# Stepwise changes to a minibinder against a staphylococcal YolD-like protein

The target was a YolD-like family protein from Staphylococcus.

Target sequence: MVLLNGVPFATIPEQYERLEQYIKDQTKIEKPILSQDQIEDINFRLSEKNSKSQKVEVQYFHDGHILSIYGSITKIDNWENTLYIKSHQNIISINLSNIYQID

Starting minibinder sequence: DAEFMRKFHAIMRKYYAKRQELLKGKALGPQTPGKNIYIQTEAELARIEEIYRERDAELDALWREYRRRNPEAAGMSLMEFLNQ

Predicted complex (target, then binder):
């Protein structure tokens, strides 16, 4: 899994980066379909974590893979269904429809 | 009300376009990027929040005008109205 801290892997030799991308392309999955109960649980946990200013681990679908980010919710926009998470020095924006699980 | 919905969508399109211009080149995953995953700085988020404030002001003005013409919507938020 590629580390998603907002910085590309400049410390991995280019050959290893090409191999890792090839492996990722070979292991892609289709976007999971969540049940209504799963969607409601995600919404409840997001609201709870946001109201209590708790750090959150978000698993999300991106480019054929389920990836994870740990950080603090900085903004949720319900008009565009976008979650903004601060992890280290970066803000990652994720569409709510791509969230797989909140921990 | 078709006129109301046309105005609503125009506001949403206007501010979505402004946001997308700020996010140009910020998407993760150059091979098949998810359009909704971006890397930003805090300064860039602050500029997005300005866009959101302007959008919300226009939506509030539109909603007030609609409520003035439609008393049955009193006490209801725009989001609640659209989710009916």
């Amino acid at each position: 899994m590629v580390l998603l801290n907002g910085v590309p892997f400049a410390t991995i030799p280019e050959q290893y980066e090409r191999l890792e991308q090839y492996i990722k392309d070979q292991t892609k999955i289709e976007k999971p379909i969540l049940s209504q109960d799963q969607i409601e649980d995600i919404n409840f946990r997001l609201s709870e974590k946001n109201s209590k200013s708790q750090k959150v681990e978000v698993q999300y679908f991106h480019d054929g893979h389920i990836l994870s980010i740990y950080g603090s919710i900085t903004k949720i926009d319900n008009w565009e269904n976008t979650l903004y998470i601060k992890s280290h020095q970066n803000i990652i924006s994720i569409n709510l429809s791509n969230i797989y699980q909140i921990d | 009300d078709a006129e109301f919905m046309r105005k609503f969508h125009a506001i949403m399109r206007k501010y979505y376009a402004k946001r997308q211009e700020l996010l140009k080149g910020k998407a993760l995953g150059p091979q098949t990027p998810g359009k909704n995953i971006y890397i930003q700085t805090e300064a860039e988020l602050a500029r997005i929040e300005e866009i959101y404030r302007e959008r919300d002001a226009e939506l509030d003005a539109l909603w007030r005008e609609y409520r003035r013409r439609n008393p049955e919507a009193a006490g209801m938020s725009l989001m609640e109205f659209l989710n009916q």

All structures and outcomes described here were predicted by computation, and none was measured in an experiment.

## Step 1: Y52E

The predicted effect of Y52E, in the binder's second helix, was to strengthen binding. The tyrosine had rested against target K75, D77 and Y84 and hydrogen-bonded to E80 and Y84. Glutamate kept the bond to Y84 and formed a salt bridge with K75. That pairing may have outweighed both the nearby negative charge of target D77 and the loss of a salt bridge between binder R19 and target E80. The variant became the parent, the design on which further changes were made.

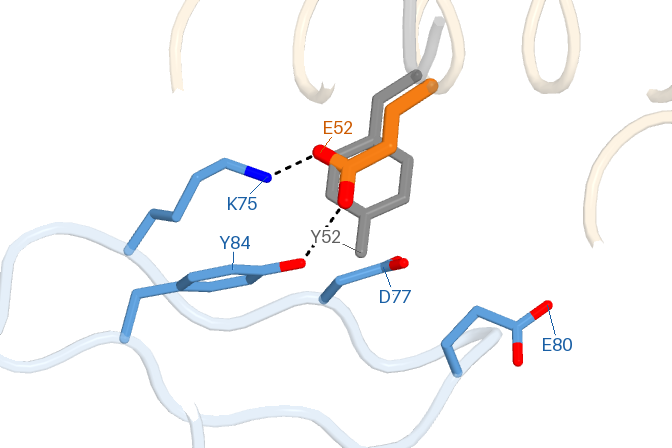
Y52E near target K75, D77, E80 and Y84, with the old side chain in gray, the new one in orange and target residues in blue. Throughout, dashed lines are the polar contacts of just the one model drawn; the text follows the consensus of the predictions, so the two can differ.

## Step 2: L45D

The binder with L45D was predicted to underperform the parent by a wide margin. L45, in the second helix, had lain against target Y84 and I91, and with aspartate the binder could not be placed reliably on the target. Pressing a charge onto this largely nonpolar surface was probably costly. The change was dropped.

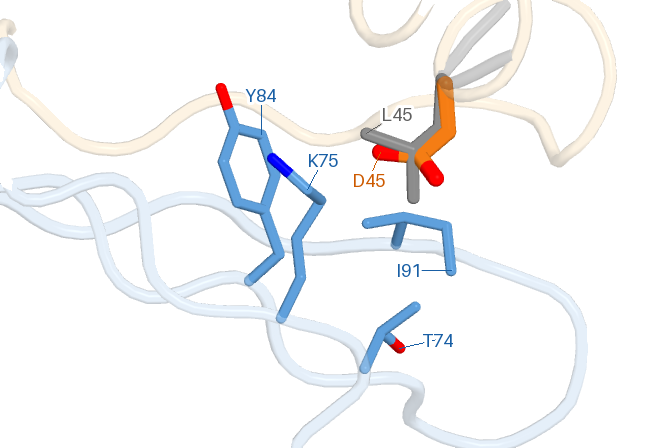
L45D overlaid on the parent's pose, beside target T74, K75, Y84 and I91.

## Step 3: D56V

The D56V variant's modelled affinity sank far below the parent's. Binder D56, also in the second helix, had only grazed target W79, yet the variant had no dependable bound arrangement. So light a contact did not explain the loss. Aspartate was retained.

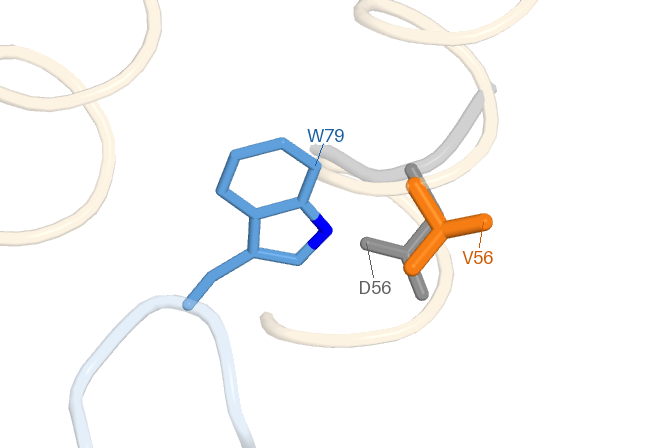
D56V overlaid on the parent's pose, beside target W79.

## Step 4: E49L+R55L

E49L+R55L appeared to leave predicted affinity much lower. In the second helix, E49 had touched target K75, while R55 had formed a salt bridge with target D77 and lain against W79. No credible complex emerged for the variant. Leucine cannot pair with charged groups, which may have mattered, but the two changes could not be judged separately. Neither was kept.

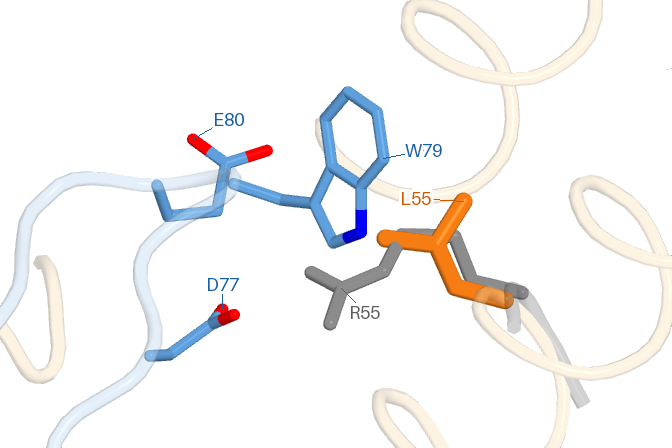
R55L overlaid on the parent's pose, beside target D77, W79 and E80.

## Step 5: L78W

Following L78W, the complex was computed to be far less stable. L78, in the third helix, had surrounded target W79 together with binder F8, M12, R55, L59, M79 and L82. The variant's position on the target was uncertain, possibly because a bulky indole crowded this pocket. The parent stood.

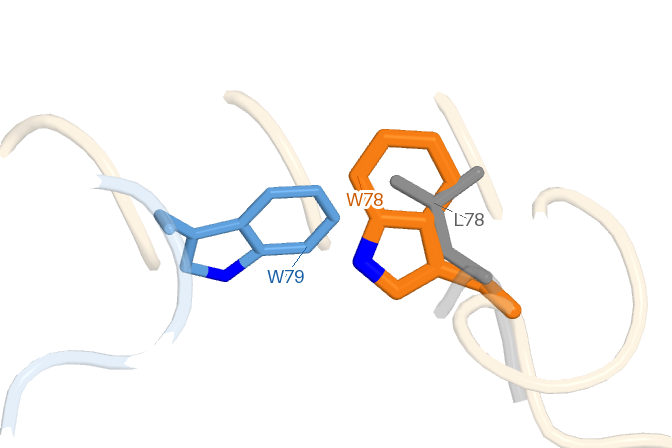
L78W overlaid on the parent's pose, beside target W79.

## Step 6: Q40I

Variant Q40I was predicted to be affinity-enhancing. Q40, in the binder's strand, had held target I91 through a hydrogen bond between backbones. Isoleucine preserved that bond and added side-chain contact with target Y84 and I91, plausibly because a branched nonpolar residue suited both the strand and that surface.

Elsewhere, the backbone of binder G34 bonded to target N95, and binder Y38 and I48 settled against target S93 and Y84, respectively. Binder E52 lost its hydrogen bond to target Y84. Q40I was carried forward.

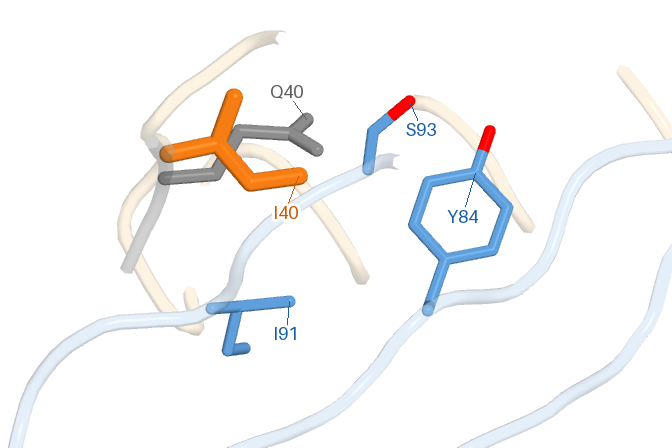
Q40I with target Y84, I91 and S93.

## Step 7: L45F

L45F strengthened predicted binding. Where leucine had reached target Y84 and I91, phenylalanine also covered T74 and K75, suggesting that the broader ring filled this patch more completely. Among neighboring shifts, binder E52 regained its hydrogen bond to target Y84 and binder E42 moved from target I91 to lie against K86, while binder I40 and E49 lost touch with target Y84 and K75, respectively. This variant became the parent.

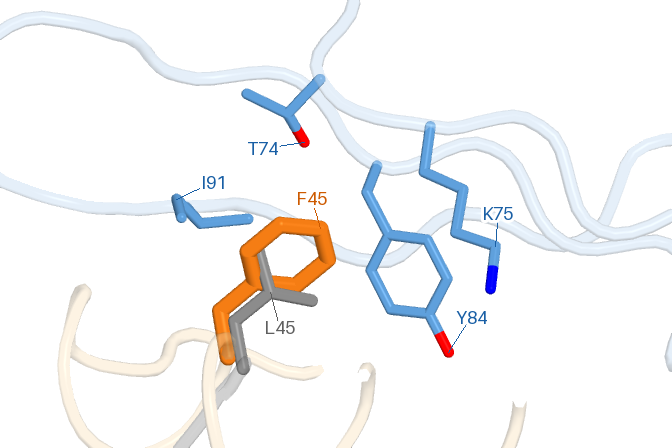
L45F with target T74, K75, Y84 and I91.

## Step 8: I40F+L59P

The binder with I40F+L59P was expected to fall far short of the parent. F40 kept the strand's backbone bond and touched target Y84 as well as I91. P59, however, gave up the contact that leucine had made with target W79, and binder F45 slipped off target K75. Proline may have disrupted the second helix, although neither change was tried alone. Both were discarded.

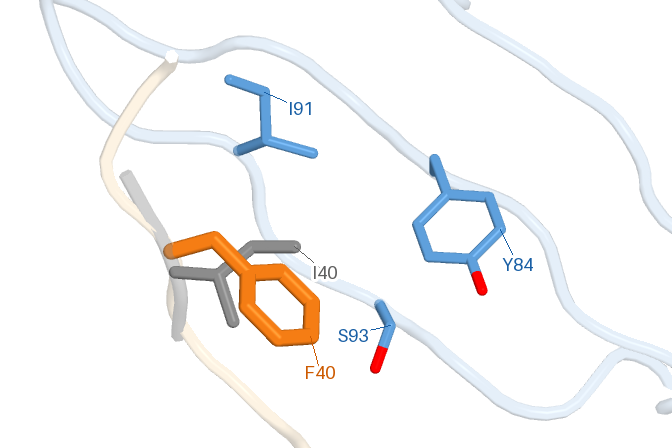
I40F with target Y84, I91 and S93.

## Step 9: K35E

The K35E variant's computed affinity stayed roughly level with the parent's. K35, in a binder loop, had sat near the similarly charged target K31. Glutamate turned this into a salt bridge and touched target N98, while binder E42 lost its packing against target K86. The better charge match brought no clear gain, perhaps because ion pairs on loops compete with water. The change was not adopted at this step.

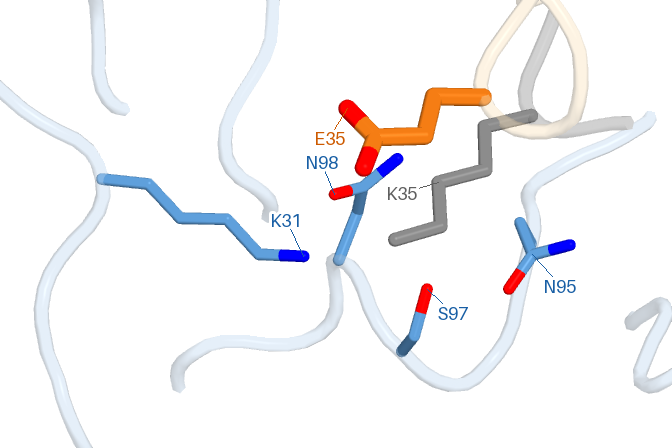
K35E with target K31, N95, S97 and N98.

## Step 10: Y16D+F45M

Y16D+F45M seemed to leave modelled affinity lower. Y16, in the first helix, had only brushed target E80, and aspartate placed a second negative charge there. M45 reached the same target residues as phenylalanine: T74, K75, Y84 and I91. Repulsion, the exchange of a rigid ring for a flexible chain, or both could have been responsible. The parent was retained.

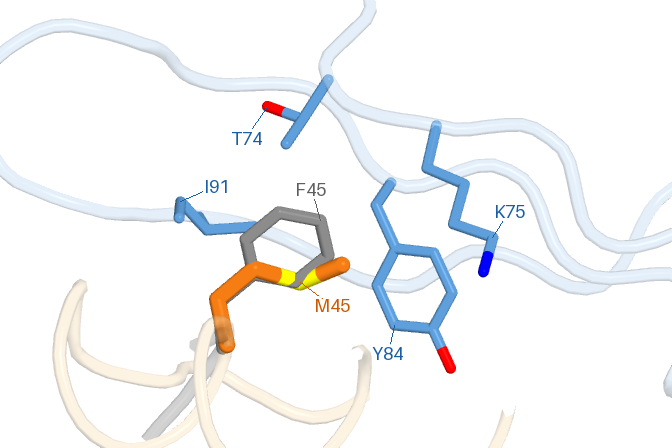
F45M with target T74, K75, Y84 and I91.

## Step 11: I40L

Following I40L, the complex was predicted to be about equally stable. Leucine maintained the backbone bond and side-chain contact with target I91 and also reached Y84. This strand position apparently accepted either aliphatic side chain, and isoleucine stayed.

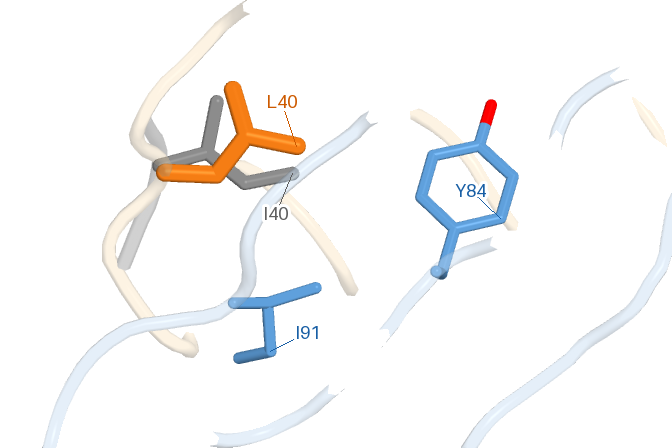
I40L with target Y84 and I91.

## Step 12: F45V+R55H

Variant F45V+R55H was computed to be strongly affinity-lowering, and no trustworthy binding geometry was found. Valine was probably too small to span target T74, K75, Y84 and I91 as F45 had. Histidine, shorter than arginine and mostly neutral, was unlikely to sustain the salt bridge to target D77. The share of each change was unknown, and both were dropped.

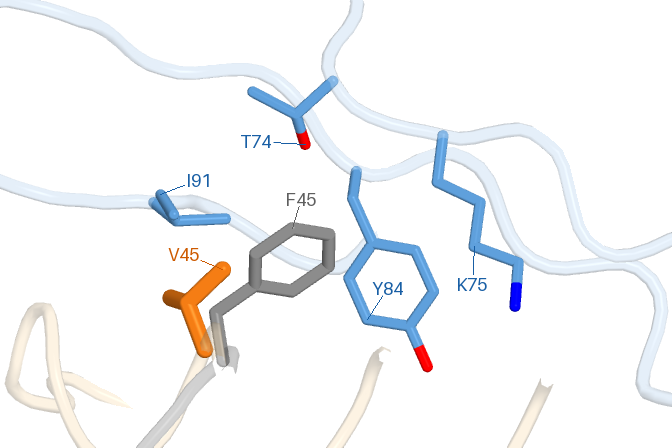
F45V overlaid on the parent's pose, beside target T74, K75, Y84 and I91.

## Step 13: K35E+I37V

Together, K35E+I37V made predicted binding stronger. Both lay in the loop before the binder's strand. V37 rested on target Y60 and H62, as isoleucine had. E35 removed the positive charge near target K31, but this time only skimmed K31, N95 and N98.

Because K35E alone had made little difference to the same parent, the gain probably depended on I37V, by itself or in combination. The contacts did not show why. Both changes were carried forward.

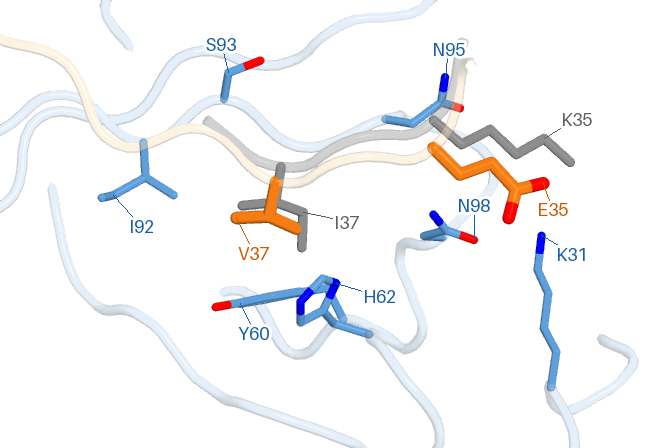
K35E+I37V with target K31, Y60, H62, I92, S93, N95 and N98.

## Step 14: D56Y

The binder with D56Y greatly underperformed the parent in the predictions. Tyrosine found no lasting contact to replace aspartate's faint one with target W79. Binder E52 lost its contact with target D77 and its hydrogen bond to Y84, while binder R19 and R55 engaged target E80. Taken with D56V, this suggested that D56 mattered indirectly, perhaps by holding nearby side chains in place. The change was rejected.

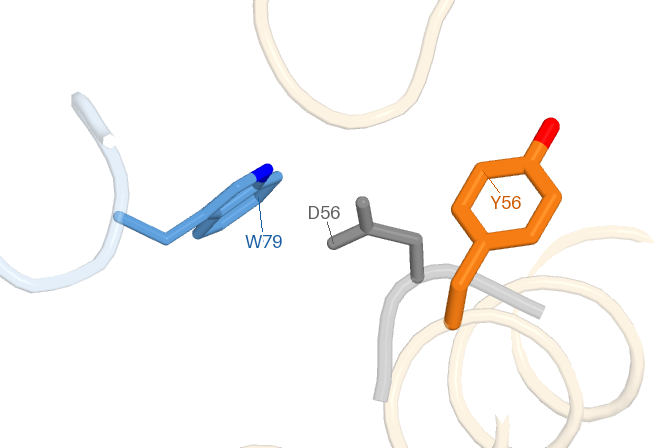
D56Y with target W79.

## Step 15: R55F

The R55F variant's expected affinity dropped far below the parent's. Phenylalanine still lay against target W79 but could not form arginine's salt bridge with D77. Binder F8, I48 and E52 also came away from target W79, Y84 and D77, respectively. Nonpolar contact alone thus appeared insufficient at this position, and arginine was kept.

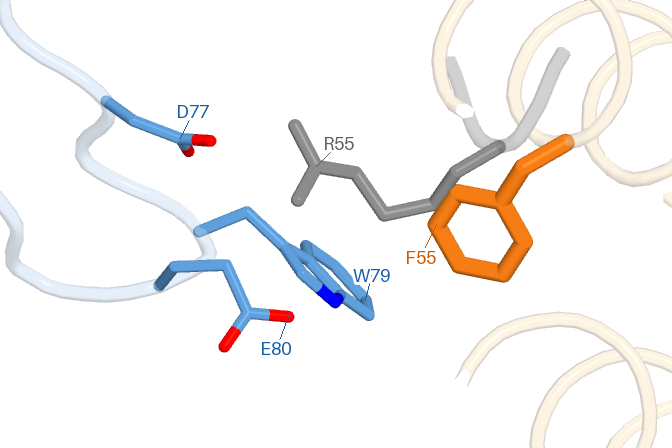
R55F with target D77, W79 and E80.

## Step 16: R55E+M79S

By prediction, R55E+M79S left affinity much lower. E55 lost arginine's hold on target D77 and W79 and brought a negative charge close to E80. In the third helix, S79 did not maintain methionine's contacts with target N78 and W79. Each change removed support around the target's tryptophan, so either could have contributed. Neither was adopted.

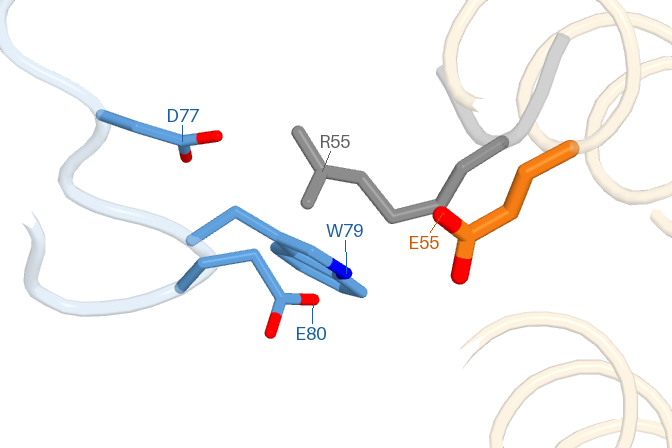
R55E with target D77, W79 and E80.

## Step 17: E52K+L59F

Following E52K+L59F, the modelled complex was less stable. K52 formed salt bridges with target D77 and E80, but gave up glutamate's salt bridge to K75 and hydrogen bond to Y84. F59 remained against target W79, while binder I48 lost contact with target Y84. The new ion pairs may have been a poor exchange, or the larger ring may have fitted less well. The parent was retained.

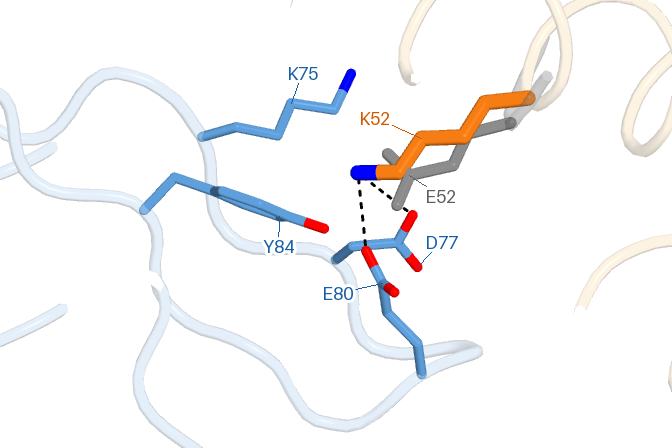
E52K with target K75, D77, E80 and Y84.

## The final design

The best design carried K35E+I37V+Q40I+L45F+Y52E. It was predicted to bind far better than the starting minibinder, and its interface was modelled with confidence.

Final sequence: DAEFMRKFHAIMRKYYAKRQELLKGKALGPQTPGENVYIITEAEFARIEEIERERDAELDALWREYRRRNPEAAGMSLMEFLNQ

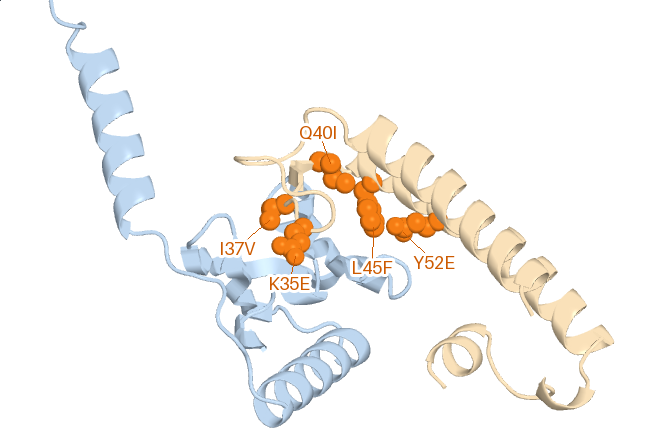
The final complex, with the target in pale blue, the binder in pale orange and the side chains that differ from the start as orange spheres.

## What the predictions favored for this target

The predictions favored a mostly nonpolar pocket around target W79, built from binder F8, M12, L59, L78, M79 and L82. Beside it, they favored arginine at binder position 55, which both touched target W79 and paired with D77, and aspartate at position 56, despite its minimal contact.

Along the target's strands, the favored binder paired its backbone at positions 38 and 40 with target S93 and I91. It placed isoleucine or leucine at 40, phenylalanine at 45 and isoleucine at 48 over the target's Y84 and I91 patch. Binder E42 and E52 met target K86 and K75, respectively, and binder R19 hydrogen-bonded to target Y84. In the binder loop, V37 against target Y60 and H62 was preferred when accompanied by E35.

The single changes to avoid in the binder were aspartate at 45, phenylalanine at 55, valine or tyrosine at 56, and tryptophan at 78. Every other replacement of R55 was also disfavored, as were smaller side chains in place of F45 and proline at 59, though only in paired changes. A new salt bridge did not by itself ensure better predicted binding.